# Fitting a minibinder to a Vibrionaceae type III secretion protein

A lysine stands out from a run of greasy side chains near the start of our target, a type III secretion protein from Vibrionaceae. Our 80-residue minibinder meets it with a salt bridge, hydrogen bonds and an aromatic ring.

Target: MPLPRIIKIKRLQQDAEIQKRMKSQQSLVEKRSNVDAELSHLKQHVPLMSDTSSECYANPNLHELSLEQIDGAITTINTLEAESNDLEKLIEKSQEKLSRERAIKESLKELESKVEQSQQPSQPNEQIDDLVTQQAGLIQYGNS

Starting binder: SSPAAILAERVRRSDKNPNPSEELKEKLAAAKEAVKRLQFVERALAAGPGPDGPSGLTEAELERMASDNYDIILDALASN

This is the structural model for those sequences.
Amino acid sequence: MPLPRIIKIKRLQQDAEIQKRMKSQQSLVEKRSNVDAELSHLKQHVPLMSDTSSECYANPNLHELSLEQIDGAITTINTLEAESNDLEKLIEKSQEKLSRERAIKESLKELESKVEQSQQPSQPNEQIDDLVTQQAGLIQYGNS
Amino acid sequence: SSPAAILAERVRRSDKNPNPSEELKEKLAAAKEAVKRLQFVERALAAGPGPDGPSGLTEAELERMASDNYDIILDALASN
Repeated sequence: MPLPRIIKIKRLQQDAEIQKRMKSQQSLVEKRSNVDAELSHLKQHVPLMSDTSSECYANPNLHELSLEQIDGAITTINTLEAESNDLEKLIEKSQEKLSRERAIKESLKELESKVEQSQQPSQPNEQIDDLVTQQAGLIQYGNS
Repeated sequence: SSPAAILAERVRRSDKNPNPSEELKEKLAAAKEAVKRLQFVERALAAGPGPDGPSGLTEAELERMASDNYDIILDALASN
């Protein structure tokens, strides 16, 4: 019977898609973790650079170079913050797709189980069918 | 119960949700039509597929229809 076979194939395909997305999402999470670690390090370092620049310089050339290094660090912080925010959005979208794919998988598992139960040849069905037929004769059409 | 009957009941339960989004309403409408096509596929397979069958569709064509309509129904149910 092809319909139960199709349901099983779709569940297995769904499992494969979920695993692929989980690996892709893990890569995004690791990349963001690395960006956030670098951000944390730079944000701790900038106040130290400012203190050194303020205290060290009777030499205007060394003071000016120190300020340029601080400006470069701040620019890098801004770039990394933008990258972290972009990664956050990508991870959020990936999680939404993953949640939907898991819901589809669970529906397929439940459907596969119910179809297997309903097609067992040993189930008695004579009294239930008779009751449904009698009730169908009493039900008004057009009700929803 | 056949697969189409089980899915028809689930679509009916989802359609009675009191707070559906517009996207969900569109998906449920598509799913109701997909249930009808899936029921047709079940009847056609039971009656015998092939060019000489009552539908005129091969087993492969009927399997493709079932697969496509499962996707529509399951997408709607996952969106609820």

That lysine is target K10. The site combines its helix with a second helical stretch, from target R100 to S118. All structures and outcomes here are computed predictions, judged at the interface, rather than measurements.

Each candidate mutates the template, meaning the best design so far. Residues belong to the binder unless marked as the target's.

## A66E

Problem: A66, in helix 3, only grazes target L3 and I6. Will A66E let the binder engage the target more strongly?

Solution: No, predicted binding is far weaker, and no reliable pose emerges. Glutamate may be too large or too polar for this spot.

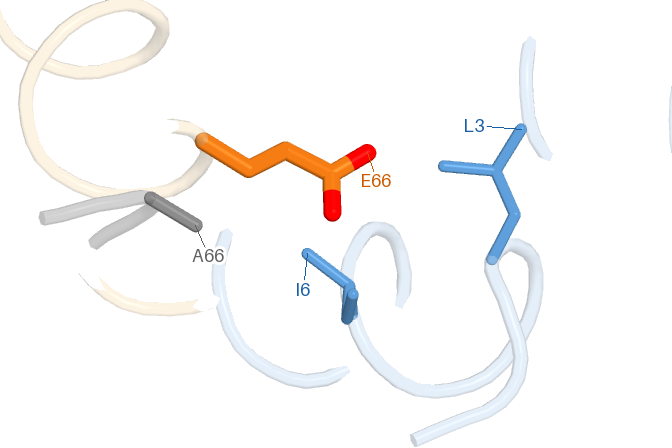
A66E near target L3 and I6, with the old side chain gray, the new one orange and target residues blue. In every panel, a dashed line is a polar contact in that particular model; the text follows the consensus of the predictions, so the two can differ.

## Y70F

Problem: Y70, in helix 3, rests against target I6, I7 and K10. Does Y70F cost us anything in binding?

Solution: No, it gains predicted binding and becomes the template. F70 keeps the same partners, while P3 picks up target L3. Removing the hydroxyl probably suits these largely nonpolar surroundings.

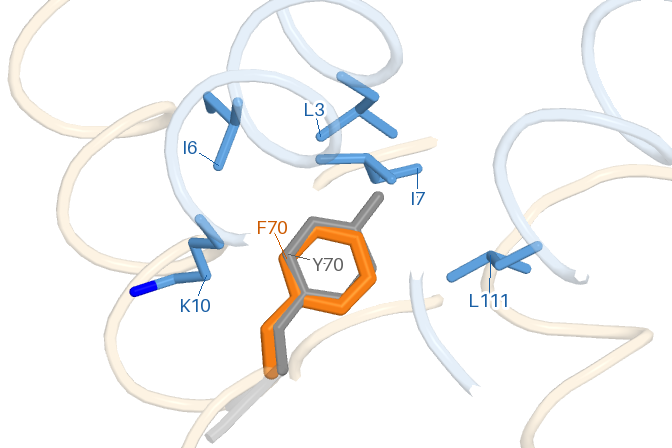
Y70F among target L3, I6, I7, K10 and L111.

## R10W/E63W/L74F

Problem: In helix 1, R10 hydrogen-bonds to the target's S107 backbone and pairs with its E110. In helix 3, E63 pairs with target R5 and touches its P2 and I6, while L74 contacts target I104 and L108. Does R10W/E63W/L74F weaken or strengthen the association?

Solution: Neither, in the prediction, so the template stays. W10 covers target S107, E110, L111 and K114, W63 keeps its neighbors, and F74 adds target S107 and L111. The extra packing may just offset the lost salt bridges and F70's lost contact with target K10.

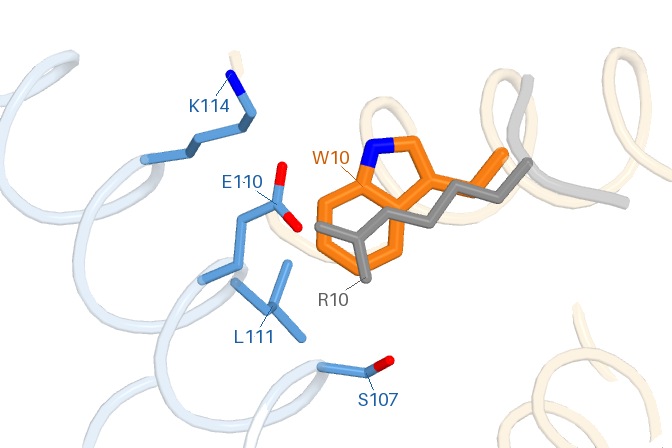
R10W beside target S107, E110, L111 and K114.

## E42F

Problem: E42, in helix 2, leans on target L3. Does the E42F variant lose affinity?

Solution: Yes, predicted affinity falls sharply, and the binder cannot be placed with confidence. Phenylalanine seems a natural partner for leucine, but its rigid ring may not fit here.

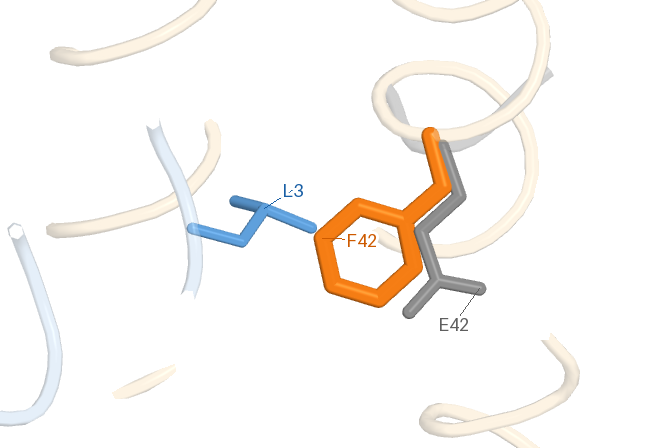
E42F laid onto the earlier pose, near target L3.

## A66V

Problem: A66V puts a branched, nonpolar side chain where alanine brushes target L3 and I6. Claim: it binds better than the template. Agree or disagree?

Solution: Disagree; it is predicted to bind far worse, with no dependable pose. Since glutamate and valine both fare badly, size is a likelier obstacle than charge.

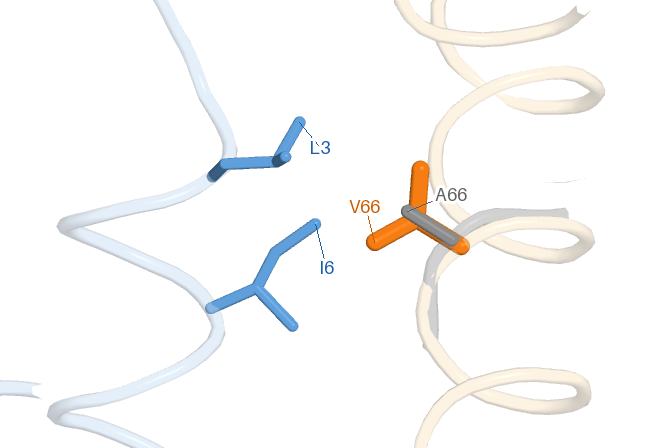
A66V beside target L3 and I6.

## S1M/L45F/E59K

Problem: S1, in the opening loop, skims target S118. L45 in helix 2 contacts target P2, which E59 in helix 3 scarcely reaches. Will S1M/L45F/E59K let the binder engage more strongly?

Solution: No, less strongly, as modelled. M1 makes a backbone hydrogen bond to target S118, as D75 does to target R100. F45 stays on target P2, and K59 finds no lasting partner. These contacts don't explain the decline.

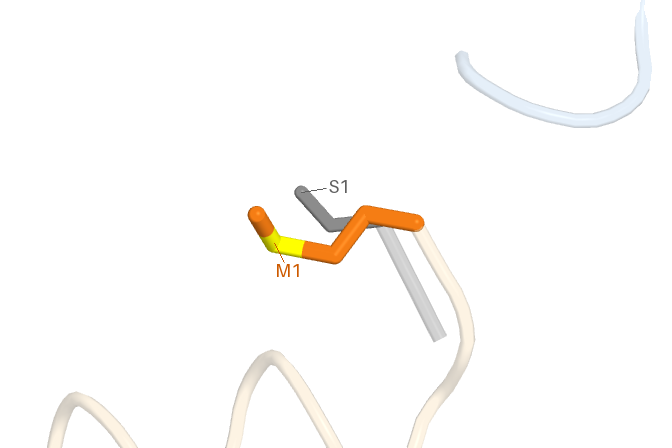
S1M, with no target residue close enough to draw.

## P3V

Problem: P3, at the start of helix 1, nestles among target L3, I7 and V115. Does P3V cost us any binding?

Solution: Yes, predicted binding drops. Valine keeps target L3 and I7 but loses target V115, and R13 now sits near the like charge of target K114. Proline's compact ring may fit this junction better.

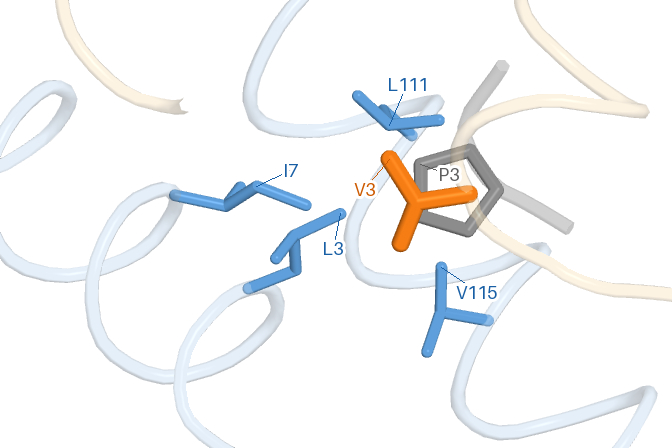
P3V among target L3, I7, L111 and V115.

## R10M

Problem: R10 has a hydrogen bond to target S107 and a salt bridge to target E110, but lies near the positive target K114. Does R10M weaken or strengthen the association?

Solution: It strengthens the predicted association and joins the template. The pose shifts, M10 lies against target S107 and E110, and R13 takes over the salt bridge, though it too is near target K114. A flexible, neutral side chain may supply packing while its neighbor handles the charge.

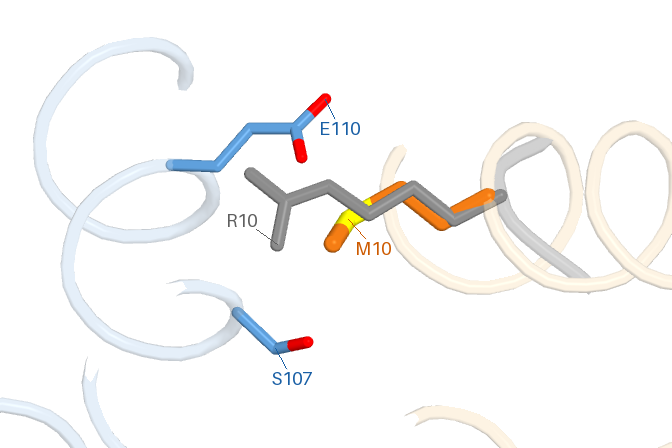
R10M beside target S107 and E110, with the old binder laid onto the new pose.

## P3M

Problem: P3 spans both target helices, touching their L3, I7 and V115. Does the longer P3M variant lose affinity?

Solution: Yes, computed affinity is lost. M3 keeps those partners and adds target L111, but E63 loses target P2 and I6 and its salt bridge to target R5. Extra bulk here may loosen the interface elsewhere.

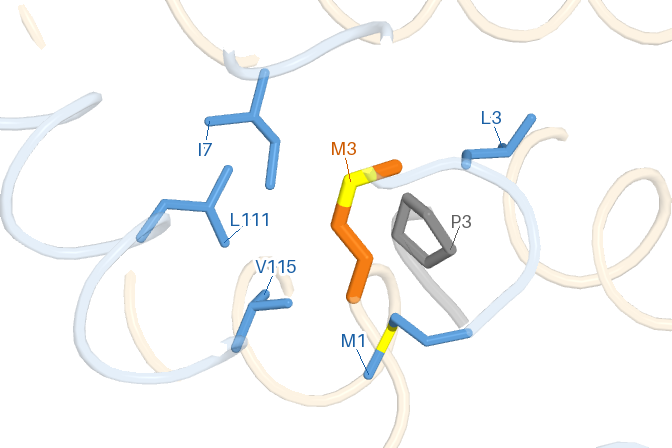
P3M among target M1, L3, I7, L111 and V115.

## S2I

Problem: S2, in the opening loop, makes no consistent target contact. Claim: S2I binds better than the template. Agree or disagree?

Solution: Disagree; it is expected to bind worse. I2 reaches target L3, P4, I7 and V115, but the pose shifts. P3 loses target I7 and V115, and S1 loses its bond to target S118. Isoleucine seems to compete with proline for the same patch.

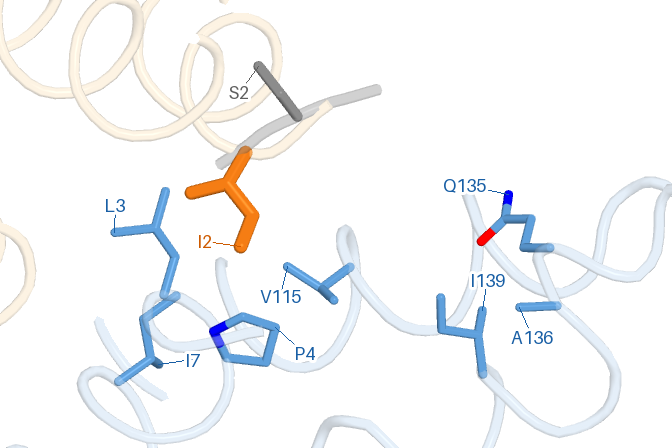
S2I with target residues including L3, P4, I7 and V115.

## V35A

Problem: V35, in helix 2, has no regular partner on the target. Will V35A let the binder engage more strongly?

Solution: No, far less strongly in the prediction. A35 likewise has no partner, and E63 loses target I6. That hardly explains so large a drop; valine may support the binder's own fold.

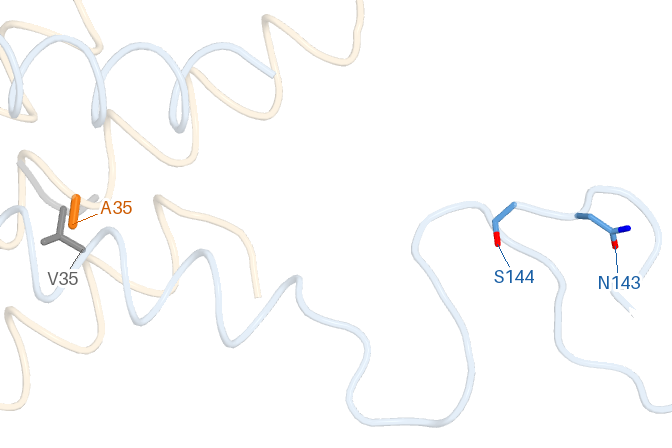
V35A with target N143 and S144.

## S1T/A5I/E42Y

Problem: S1 makes a backbone hydrogen bond to target S118, A5 in helix 1 has no stable target contact, and E42 touches target L3. Does S1T/A5I/E42Y cost us anything?

Solution: Yes, much predicted binding is lost, and the pose is different. T1 lets go, I5 meets target K114 and V115, and Y42 hydrogen-bonds to the backbone of target M1 and L3. The new arrangement may fit less well overall, but no single mutation can be blamed.

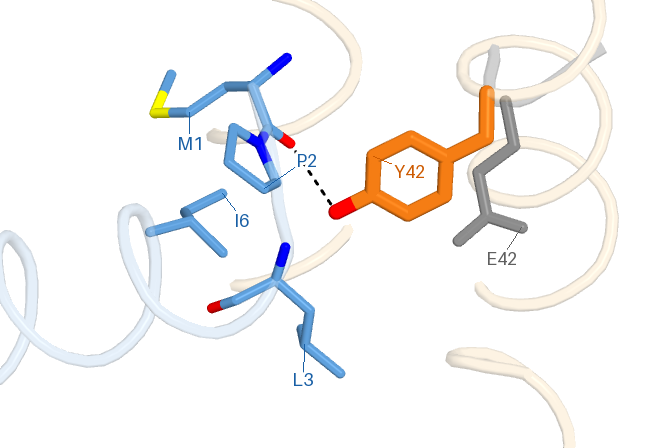
E42Y near target M1, P2, L3 and I6, with the old binder laid onto the new pose.

## I6L

Problem: The binder's I6, in helix 1, sits against target L111, K114 and V115. Does I6L weaken or strengthen the association?

Solution: It weakens the modelled association. Leucine retains target L111 and K114 but misses target V115. The two side chains are equal in size, so branching probably matters.

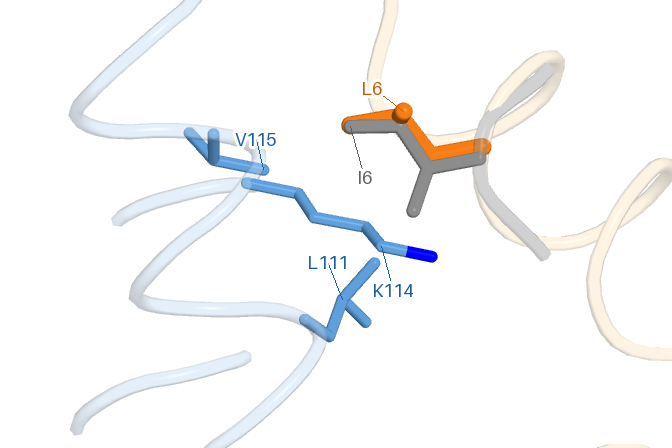
I6L beside target L111, K114 and V115.

## A60E

Problem: A60, in helix 3, has no persistent target contact. Does the A60E variant lose affinity?

Solution: No, predicted affinity is preserved, and the template is unchanged. E60 finds no partner either, so its charge is probably accommodated by water.

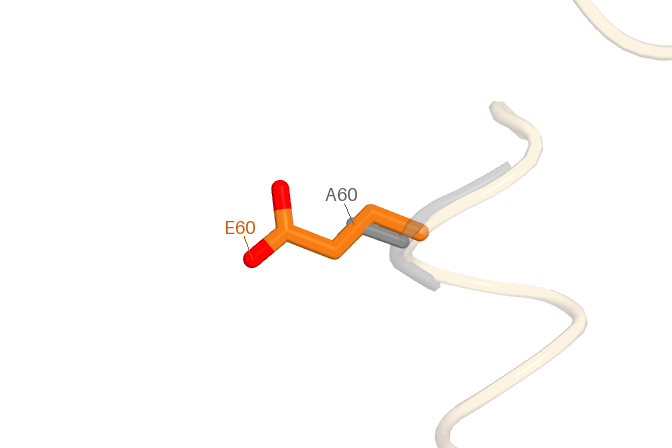
A60E, with no target residue near enough to show.

## V41A/E63I/L77P

Problem: V41 in helix 2 grazes target L3, and L77 in helix 3 grazes target S107. E63 holds target P2, R5 and I6. Claim: V41A/E63I/L77P binds better than the template. Agree or disagree?

Solution: Disagree; predicted binding is far worse, with no trustworthy pose. Isoleucine cannot form a salt bridge, proline may disrupt helix 3, and alanine may leave a cavity, but their effects cannot be separated.

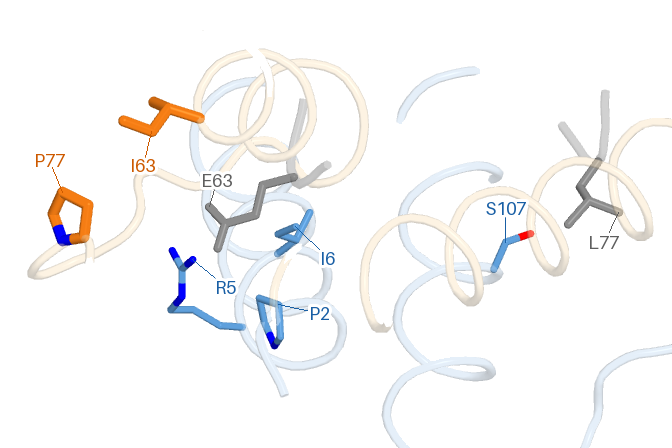
E63I and L77P laid onto the earlier pose, with target P2, R5, I6 and S107.

## L28K/K36R/N69S

Problem: L28 and K36 in helix 2 and N69 in helix 3 all lack sustained target contacts. Will L28K/K36R/N69S let the binder engage more strongly?

Solution: Yes, predicted binding improves, and all three mutations enter the template. None of the new residues settles against the target, although F70 gains target L111. The benefit may be indirect, through helix packing, and its source among the three is unknown.

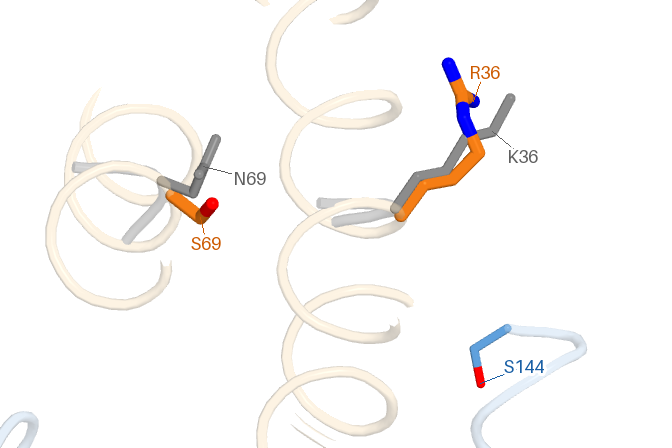
K36R and N69S with target S144.

## L77S

Problem: L77, near the end of helix 3, only brushes target S107. Does L77S cost us any binding?

Solution: Yes, the predicted loss is large. Serine still brushes target S107, but S67 loses its backbone hydrogen bond to target K10, and F70 loses target L111. Leucine may brace helix 3, a role that proline would also fill poorly.

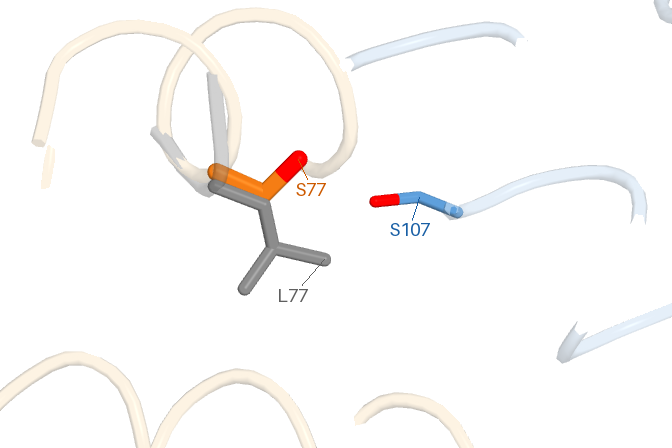
L77S beside target S107.

## K27E/L74E/D75E

Problem: K27, in helix 2, lies near the like-charged target R100, with which D75 in helix 3 forms a salt bridge. L74 rests on target S107 and L108. Does K27E/L74E/D75E weaken or strengthen the association?

Solution: It greatly weakens the computed association. The repulsion at position 27 disappears, E75 keeps the bridge, and E74 hydrogen-bonds to target S107, but M10, L45 and S67 all lose contacts. Placing E74's charge against the greasy target L108 is a plausible cause, though untested alone.

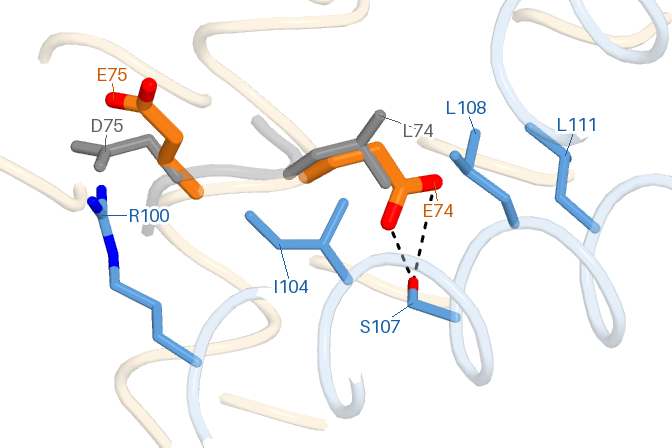
L74E and D75E with target R100, I104, S107, L108 and L111.

## Q39F/E42K/R43T

Problem: In helix 2, E42 touches target L3, while Q39 and R43 have no lasting target partners. Does the Q39F/E42K/R43T variant lose affinity?

Solution: Yes, expected affinity falls steeply, and the pose is too uncertain to read contacts from. Reversing the charge at position 42 may contribute, as every candidate that replaces E42 fares much worse.

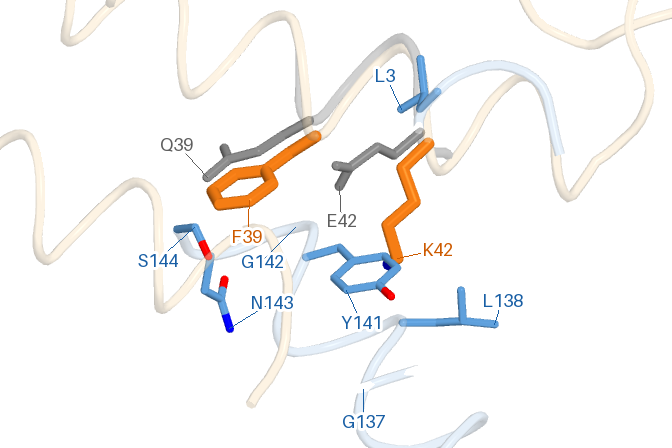
Q39F and E42K laid onto the earlier pose, with target residues including L3, L138 and Y141.

## The resulting design

The best design carries R10M/L28K/K36R/N69S/Y70F. It is predicted to bind far better than the start, and its interface is modelled with confidence.

Final binder: SSPAAILAEMVRRSDKNPNPSEELKEKKAAAKEAVRRLQFVERALAAGPGPDGPSGLTEAELERMASDSFDIILDALASN

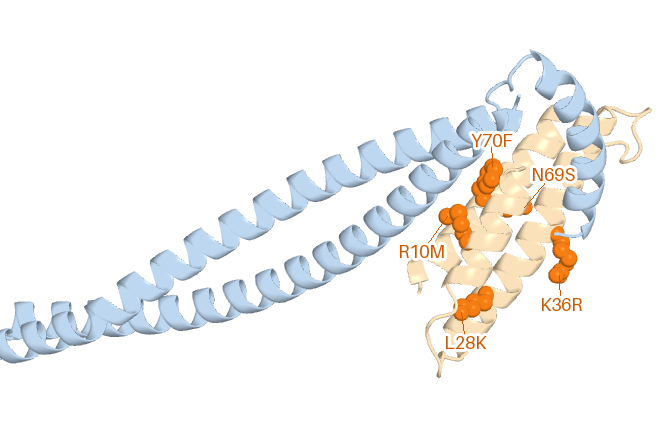
The whole final complex, with the target pale blue, the binder pale orange and side chains that differ from the start as orange spheres.

## What this target wants

The predictions favor closely fitted nonpolar side chains across both target helices. Phenylalanine suits position 70, against target I6, I7, K10 and L111. Proline at 3 and isoleucine at 6 both reach target V115 and outperform the replacements tried. Methionine is preferred to arginine at 10, while L7 and L74 cover target L111 and L108, respectively.

Around that center, the favored design meets target charges with polar partners: R13 for target E110, E63 for target R5, S67 and D71 for target K10, and D75 for target R100. None of these binder positions is mutated alone, so their individual worth is uncertain.

The predictions also favor keeping alanine at 66, glutamate at 42, and the hydrophobic V35 and L77, which matter despite little or no target contact. They argue against enlarging position 66, crowding P3's patch and, more tentatively, putting a charge at 74. Extra contacts alone do not ensure better predicted binding, so check what a mutation displaces as well as what it adds.